A protein surface that mixes greasy and polar groups poses a double problem: a binder must cover the hydrocarbon without burying charges or amides that then lack partners. The largely helical site considered here, on a DUF6455 domain-containing protein from Paracoccaceae, sets leucine, methionine, valine and tryptophan among arginine, asparagine and glutamine. All structures and effects on binding below are computed, not measured.

Target sequence: MYGRKTLNRHAALMNRMAQVLGINLTERMIRGKISGEEWREAVVRCTNCSDPGECMHWLAEHAEAGTDPNARPVAEAPSYCTNKMMMARLRRQITEEELTEDLMPENVAEGEGDGYPGKC

Starting nanobody (VHH) sequence: QVQLVQSGGGLVQAGGSLRLSCAASVRLFNVNIMGWYRQAPGKQRELVADITSNGRTNYADSGKGRFTISRDNAKNTVYLQMNRLKPEDTAVYYCHALDMGFYPILAWGQGTQVTVSS

Predicted starting complex, target first:
């Protein structure tokens, strides 16, 4: 059974990971891109990680990406991260939102696959 | 329930400065991000700035270069220094804290009016 203290420790690790990856979790939750339930499931996955010490070392190595405004975010979570796919989804959504806002100034529909949100 | 208590704000002429403060009523152990959103009449609430517990800042383009966010972790307080204010900065400013523990909590302050006259 996971205690509240263990769950909160892993939630803190995931918050540090998001910072290193350039993911603003406040914005993602406000925009509905991650729910409270999805977050809790992700924290449980993190508690099942076999390499929490490697994760902490990796986060320390990349701490400047989370605090230096001139540093680029790290592109991907470590391969052993049980939440690598979720983090990649959040990064992809952010990139897609930036490109869509730049490429769709007035509801212009593009003929390519899935390039126009809000058009059916 | 966490309460965020705001202070500062008011009426200022264009080009002036204001400093907003926001303090948590209780100590927050898992608060990783604090900051401000603002809402002008008839518009959606928008990000102004936020700051992580380890000091990483994020600014919306509308205030970048004019606004500075800082925090005092010992006081659980976050500050927004706003310089060279413009009439378009007129809005109600809401501080927020996101505690990303296992059960996330997004807390909001009561709001403070900032009015910038030309």
């Amino acid at each position: 059974m996971y205690g509240r203290k263990t769950l909160n420790r892993h939630a803190a690790l995931m918050n540090r990971m998001a910072q290193v990856l350039g993911i603003n979790l406040t914005e993602r939750m406000i925009r509905g891109k991650i729910s409270g339930e999805e977050w809790r499931e992700a924290v449980v996955r993190c508690t099942n990680c076999s390499d929490p010490g490697e994760c902490m070392h990796w986060l320390a190595e990349h701490a400047e990406a989370g605090t230096d405004p001139n540093a680029r975010p790290v592109a991907e979570a470590p391969s052993y991260c049980t939440n690598k796919m979720m983090m990649a989804r959040l990064r992809r959504q952010i990139t897609e939102e930036e490109l869509t806002e730049d490429l769709m100034p007035e509801n212009v529909a593009e003929g390519e696959g899935d390039g126009y949100p809000g058009k059916c | 329930q966490v309460q965020l208590v705001q202070s500062g704000g008011g009426l200022v002429q264009a080009g002036g400065s204001l400093r907003l403060s926001c303090a948590a009523s209780v100590r927050l152990f898992n608060v990783n991000i604090m900051g401000w959103y603002r809402q002008a009449p008839g518009k959606q609430r928008e990000l102004v700035a936020d700051i992580t517990s380890n000091g990483r800042t994020n600014y919306a383009d509308s205030g970048k270069g004019r606004f500075t966010i800082s925090r005092d972790n010992a006081k659980n307080t976050v500050y927004l220094q706003m310089n060279r204010l413009k009439p378009e900065d007129t809005a109600v400013y809401y501080c927020h804290a996101l505690d990303m523990g296992f059960y996330p909590i997004l807390a909001w302050g009561q709001g403070t009016q900032v009015t910038v006259s030309s």

Numbering is sequential along each chain, and every substitution is in the binder. At the outset, its third complementarity-determining region (CDR3) forms the interface. Met100 lies against the target's Leu25, Met29 and Trp39, and Phe102 against the target's Leu7, Arg40, Val43 and Val44. This is the first working design.

## Round 1: Positions 29 and 33

Phe29→Tyr + Ile33→Asn brings a predicted gain in complex formation. In CDR1, position 29 has no persistent contact either way, and position 33 still only grazes the target's Asn24 and Thr26. The binder repositions, bringing its His96 against target Thr26 and its Pro104 against target Gly36. An amide may suit this polar edge, but neither substitution can be credited alone. Both enter the working design.

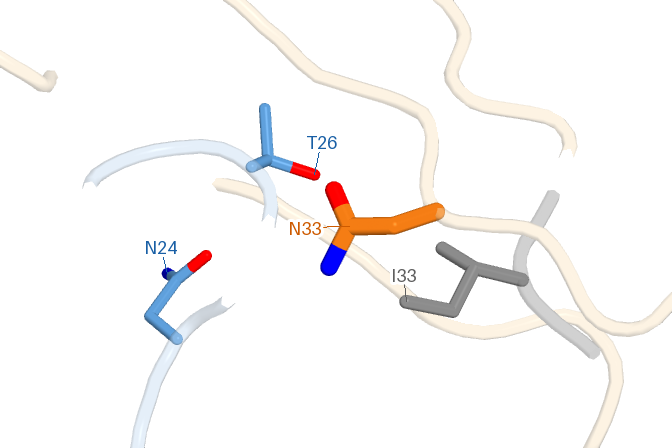
Ile33→Asn beside target Asn24 and Thr26, with the old side chain gray, the new one orange and target residues blue. Dashes in these pictures mark polar contacts in a single prediction; only those that persist from model to model count as bonds in the text.

## Round 2: Positions 58 and 98

For Asn58→Thr + Leu98→Arg, predicted binding is lower. Leu98 in CDR3 touches the target's Thr26 and Met29, whereas arginine keeps only Thr26, perhaps because a charged group suits methionine poorly. Position 58 in CDR2 loses its faint contact with target Asn24, and binder Asp50 loses its hydrogen bond to that residue. The pair is discarded.

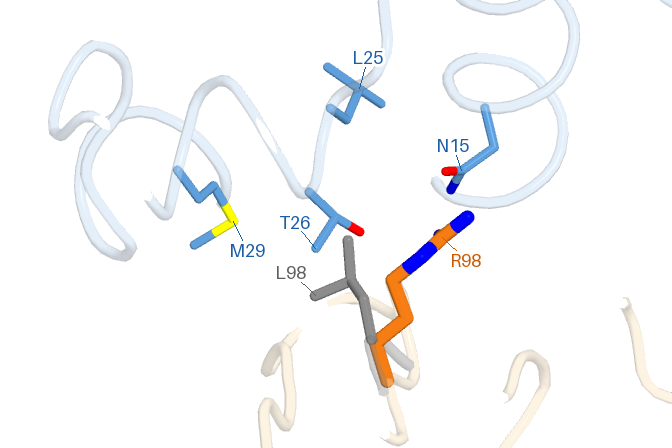
Leu98→Arg with target Leu25, Thr26 and Met29.

## Round 3: Positions 103 and 104

The expected effect of Tyr103→Leu + Pro104→Asp on affinity is severely detrimental. No reliable complex emerges, so only the old contacts can guide us. Tyr103 rests on target Arg40, and Pro104 on target Met29, Gly36 and Trp39. Aspartate would bring charge to a nonpolar patch and remove proline's restraint on the loop. Neither change is kept.

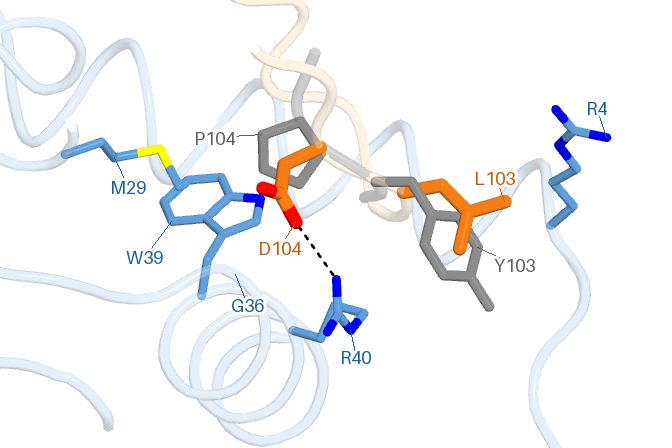
Tyr103→Leu + Pro104→Asp with target Met29, Gly36, Trp39 and Arg40.

## Round 4: Positions 52 and 103

Thr52→Ser + Tyr103→Ser is predicted to be neutral for binding. Ser52 in CDR2 brushes target Gln19, as threonine does, and also Gly66. Ser103 gives up most of the contact with target Arg40. The ring at 103 thus seems dispensable, which points to Asp104 as the likelier liability in round 3. The working design stands.

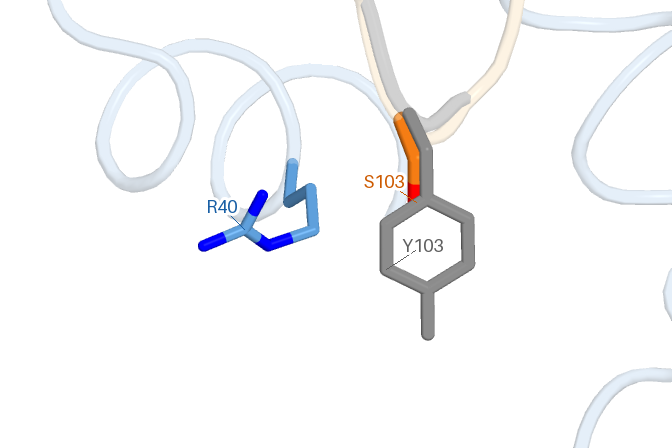
Tyr103→Ser beside target Arg40.

## Round 5: Position 32

Asn32→Asp makes no appreciable difference to modelled complex formation. This CDR1 position, previously without a lasting contact, now touches target Asn15 and hydrogen-bonds to target Gln19. However, the backbone of binder Met100 loses its bond to Asn15, so the gain and loss may cancel. Asn32 stays.

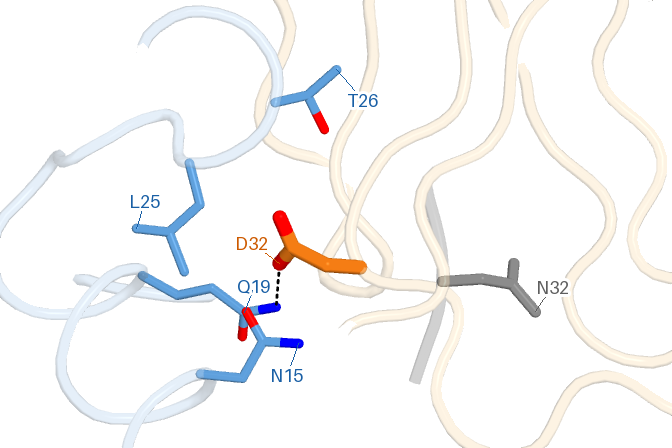
Asn32→Asp with target Asn15 and Gln19.

## Round 6: Position 106

With Leu106→Phe, computed binding falls. The CDR3 leucine only skims the target's Thr26 and Ile30, while the ring presses against its Ile30 and Tyr116. Elsewhere, binder Tyr37, His96 and Pro104 lose contact with target Ile30, Thr26 and Gly36, respectively. The larger side chain seems to win its contacts at its neighbors' expense, and Leu106 is retained.

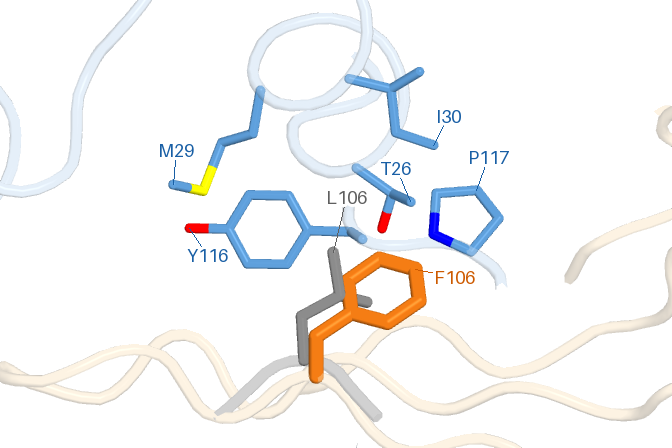
Leu106→Phe with target Thr26, Ile30 and Tyr116.

## Round 7: Position 52

The predicted effect of Thr52→Tyr on affinity is beneficial. Threonine scarcely reaches target Gln19, but tyrosine lies against it, and the binder settles differently. The ring probably bridges a gap while offering a hydroxyl suited to the polar surroundings. Tyr52 joins the working design.

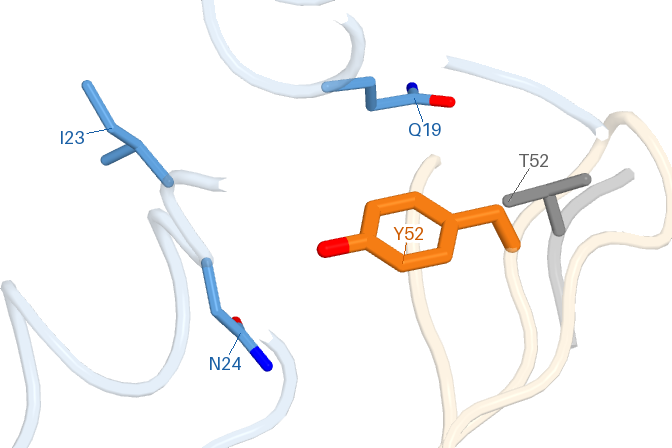
Thr52→Tyr with target Gln19, Ile23 and Asn24.

## Round 8: Position 103

Tyr103→Phe is computed to be neutral for binding. Despite some movement of the binder, either ring rests against target Arg40. The hydroxyl appears to add little, consistent with the tolerance for serine in round 4. Tyr103 remains.

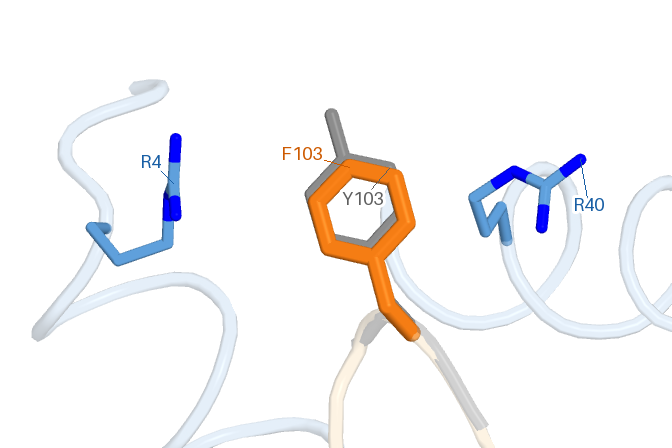
Tyr103→Phe with target Arg4 and Arg40.

## Round 9: Positions 50 and 58

Asp50→Ser + Asn58→Trp gives a predicted loss in complex formation. Asp50 in CDR2 hydrogen-bonds to target Asn24, which the shorter serine hardly reaches. Position 58 has no stable contact before or after. The missing bond is a plausible cause, though tryptophan's bulk may contribute. Both are set aside.

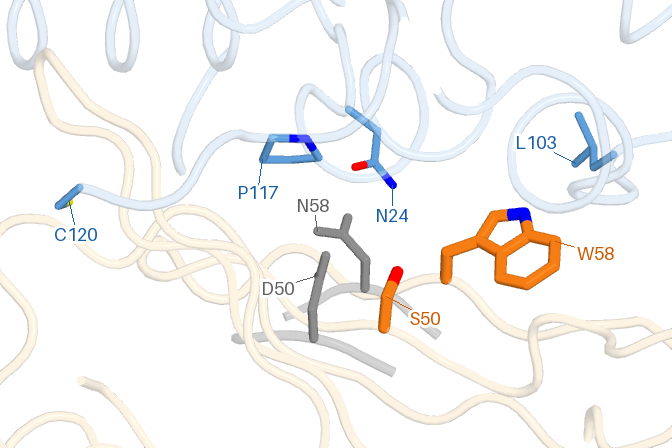
Asp50→Ser + Asn58→Trp with the target's Asn24, Leu103, Pro117 and Cys120.

## Round 10: Positions 58 and 102

For Asn58→Trp + Phe102→His, predicted binding is far lower, and the complex cannot be modelled with confidence. Asn58 has no contact to lose, but Phe102 occupies the patch formed by target Leu7, Arg40, Val43 and Val44. A smaller, more polar imidazole probably covers this hydrocarbon poorly, although Trp58 may share responsibility. The working design is unchanged.

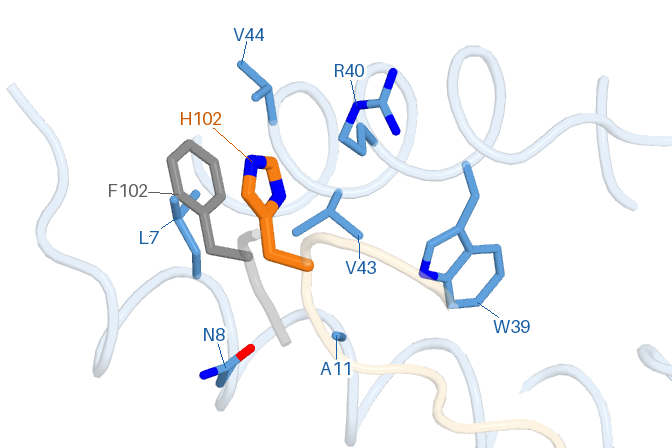
Phe102→His with target Leu7, Arg40, Val43 and Val44.

## Round 11: Positions 33 and 98

The computed effect of Asn33→Ile + Leu98→Ile on affinity is strongly detrimental. In the working design Asn33 now hydrogen-bonds to target Thr26, which isoleucine can only touch. Ile98 keeps leucine's contact with Thr26, but branches nearer the backbone. The binder moves, gaining CDR1 contacts while its Tyr37, Asp50 and Tyr52 lose their target partners Ile30, Asn24 and Gln19. Either substitution could be responsible, and both are dropped.

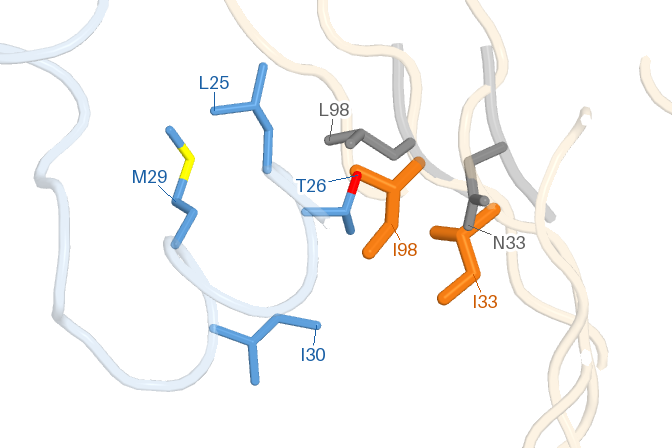
Asn33→Ile + Leu98→Ile with target Leu25, Thr26, Met29 and Ile30.

## Round 12: Positions 58 and 102

Asn58→Tyr + Phe102→Gln is predicted to be highly unfavorable for binding. No dependable arrangement of the complex is found. Glutamine offers a flexible amide where phenylalanine covers target Leu7, Val43 and Val44, a likely mismatch, though the accompanying change at noncontacting position 58 again prevents a clean assignment. Neither is adopted.

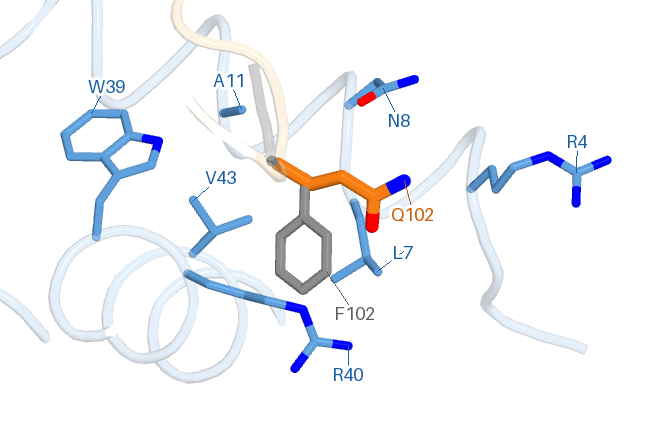
Phe102→Gln with target Leu7, Trp39, Arg40 and Val43.

## Round 13: Positions 56 and 98

Arg56→Ile + Leu98→Glu produces a loss in modelled complex formation. Arg56 in CDR2 hydrogen-bonds to the target backbone at Gln19 and Ala65 and touches Thr67. Isoleucine cannot make those bonds and meets target Pro69 instead. Glu98 still touches target Thr26, but binder Asn33 and Asp50 lose their hydrogen bonds. This thinner polar network may explain the result. The pair is discarded.

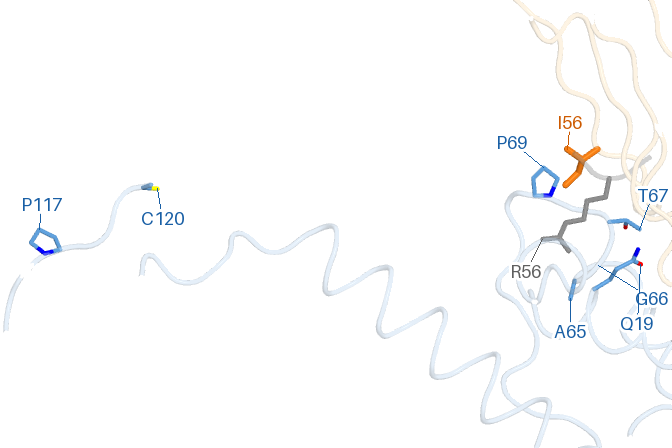
Arg56→Ile with target Gln19, Ala65, Thr67 and Pro69.

## Round 14: Positions 52 and 102

With Tyr52→His + Phe102→His, expected binding is much lower. His52 retains only a glancing contact with target Gln19. His102 keeps target Leu7 and Val43, reaches Arg4 and adds a hydrogen bond to Asn8, but leaves Arg40 and Val44. The added bond apparently cannot offset reduced packing at the two positions. Tyr52 and Phe102 stay.

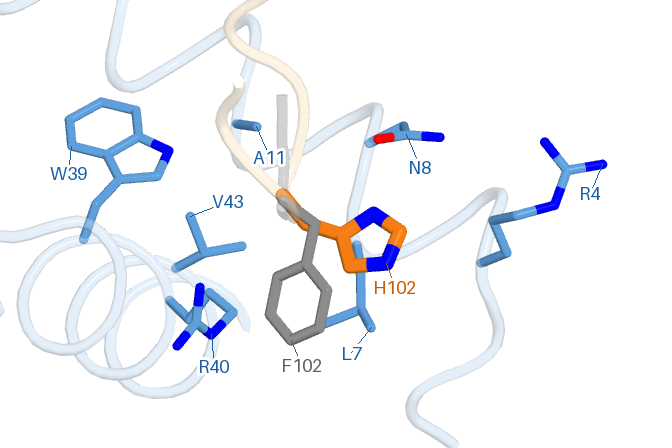
Phe102→His with target Arg4, Leu7, Asn8 and Val43.

## Round 15: Positions 101 and 102

No effect on affinity is expected from Gly101→Glu + Phe102→Tyr. Glu101 preserves glycine's backbone hydrogen bond to target Trp39 and adds a bond to target Asn8. Tyr102 reproduces the contacts of phenylalanine, suggesting that a six-membered aromatic ring fits with or without a hydroxyl. The extra bond brings no net benefit, and the pair is not carried forward.

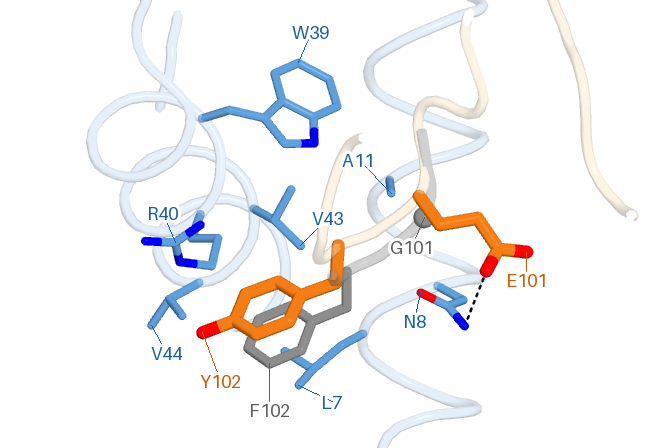
Gly101→Glu + Phe102→Tyr with target Leu7, Asn8, Trp39, Arg40 and Val43.

## Round 16: Positions 58 and 101

Asn58→Pro + Gly101→Tyr is computed to be very unfavorable for binding. Tyr101 keeps the backbone bond to target Trp39 and touches Asn8, while position 58 remains out of contact. The binder shifts, its Tyr52 trading target Gln19 for Asn24 and its Met100 losing the bond to target Asn15. Proline may distort CDR2, or the ring may displace CDR3. Neither is kept.

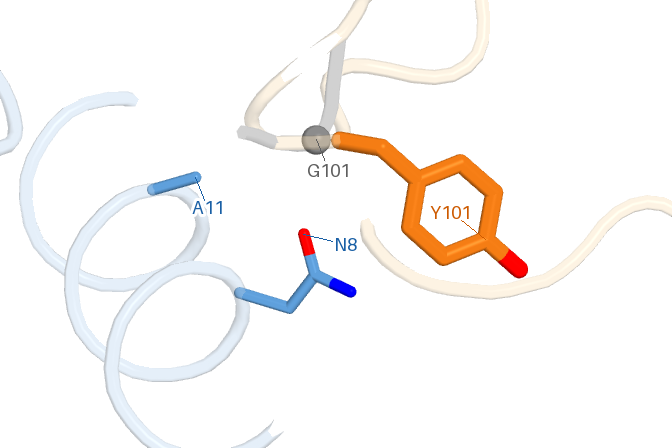
Gly101→Tyr with target Asn8 and Ala11.

## Round 17: Positions 56 and 58

Arg56→Ile + Asn58→Val leads to a predicted loss in complex formation. Ile56 touches target Thr67 but again forfeits the bonds to the target backbone, and Val58, like asparagine, finds no partner. Binder Tyr37 gains a bond to target Glu27, apparently without compensating. Together with round 13, this suggests that arginine's hydrogen-bond donors matter. The working design stands.

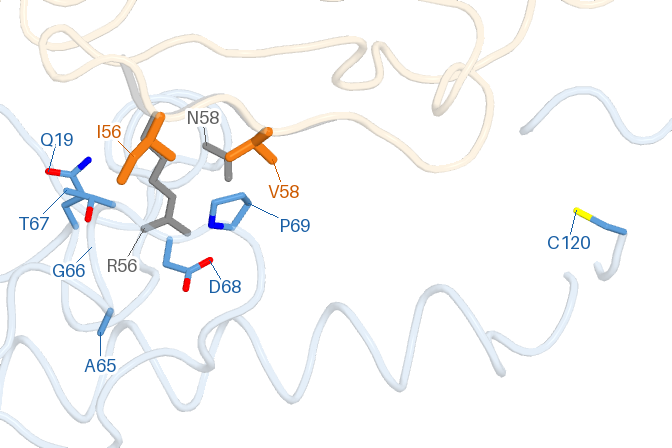
Arg56→Ile + Asn58→Val with target Gln19, Ala65, Gly66 and Thr67.

## Round 18: Positions 52 and 101

For Tyr52→Gln + Gly101→Asp, computed binding is lower. Gln52 keeps contact with target Gln19 and adds a hydrogen bond to it. Asp101 retains the backbone bond to target Trp39 and touches Asn8. These contacts do not explain the decline, and the pair is left behind.

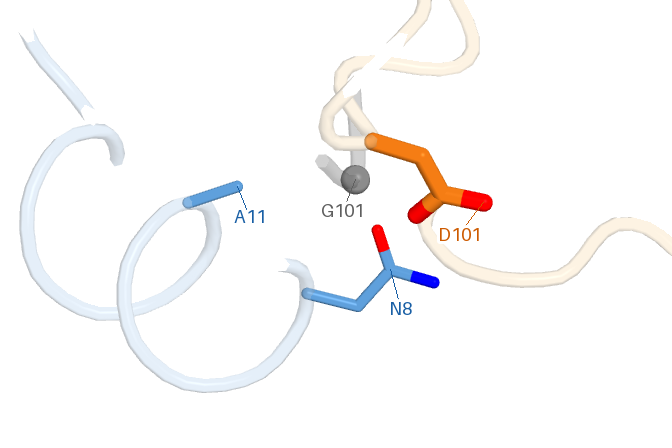
Gly101→Asp with target Asn8 and Ala11.

## Round 19: Positions 100 and 102

The predicted effect of Met100→Phe + Phe102→Tyr on affinity is strongly beneficial. Phe100 keeps methionine's packing with target Asn15, Leu25, Met29 and Trp39 and adds Thr26, though the backbone bond to Asn15 disappears. Tyr102 preserves the contacts of phenylalanine. As the binder resettles, its Asn30 meets target Asn8 and its Val31 meets Ala12 and Asn15, while its Asn33 loses the bond to target Thr26.

A broad, rigid ring plausibly fills the site at 100 better than methionine does. Tyr102 appeared in a neutral pair in round 15, making Phe100 the likelier source of the gain, but it is never tested alone. Both are kept.

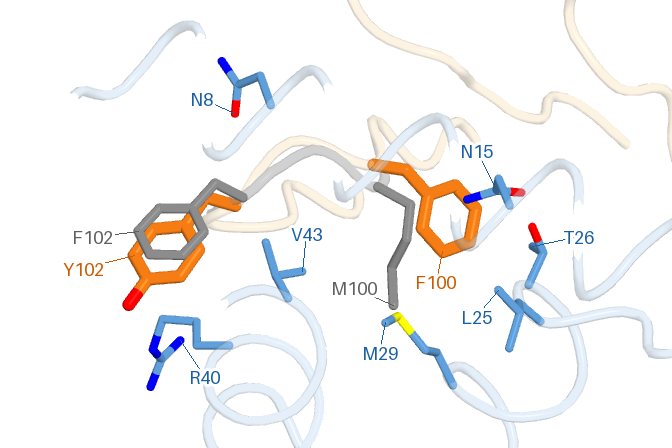
Met100→Phe + Phe102→Tyr with target Asn15, Leu25, Thr26, Met29, Arg40 and Val43.

## What the target asks of a binder

The best design overall carries Phe29→Tyr + Ile33→Asn + Thr52→Tyr + Met100→Phe + Phe102→Tyr. Its interface is modelled with confidence, and its predicted binding is far better than that of the starting nanobody.

Final sequence: QVQLVQSGGGLVQAGGSLRLSCAASVRLYNVNNMGWYRQAPGKQRELVADIYSNGRTNYADSGKGRFTISRDNAKNTVYLQMNRLKPEDTAVYYCHALDFGYYPILAWGQGTQVTVSS

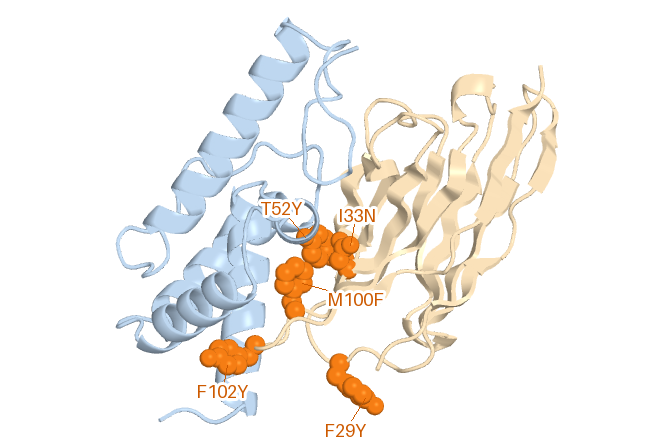
The whole final complex, with the target pale blue, the binder pale orange and side chains that differ from the start as orange spheres.

The predictions favor an aromatic core in CDR3: phenylalanine at 100 against target Leu25, Met29 and Trp39, and phenylalanine or tyrosine at 102 against target Leu7, Arg40, Val43 and Val44. Leu98 and Pro104 extend this nonpolar cover over target Met29. Glycine suffices at 101, where the backbone bonds to target Trp39, and position 103 is permissive.

Around that core, they favor side chains that can hydrogen-bond. Asp50 pairs with target Asn24, Arg56 with the target backbone at Gln19, Ala65 and Gly66, and Tyr52, in the final model, with target Asn24 and Thr26. Asparagine is the apparent preference at 33, beside target Thr26.

The predictions discourage phenylalanine at 106 and, on evidence from paired substitutions, histidine or glutamine at 102, charge at 98 or 104, and removal of the polar groups at 50 and 56. Every change at 58 accompanies a predicted loss, though none is isolated. An added contact is worth judging by what happens to the rest of the interface.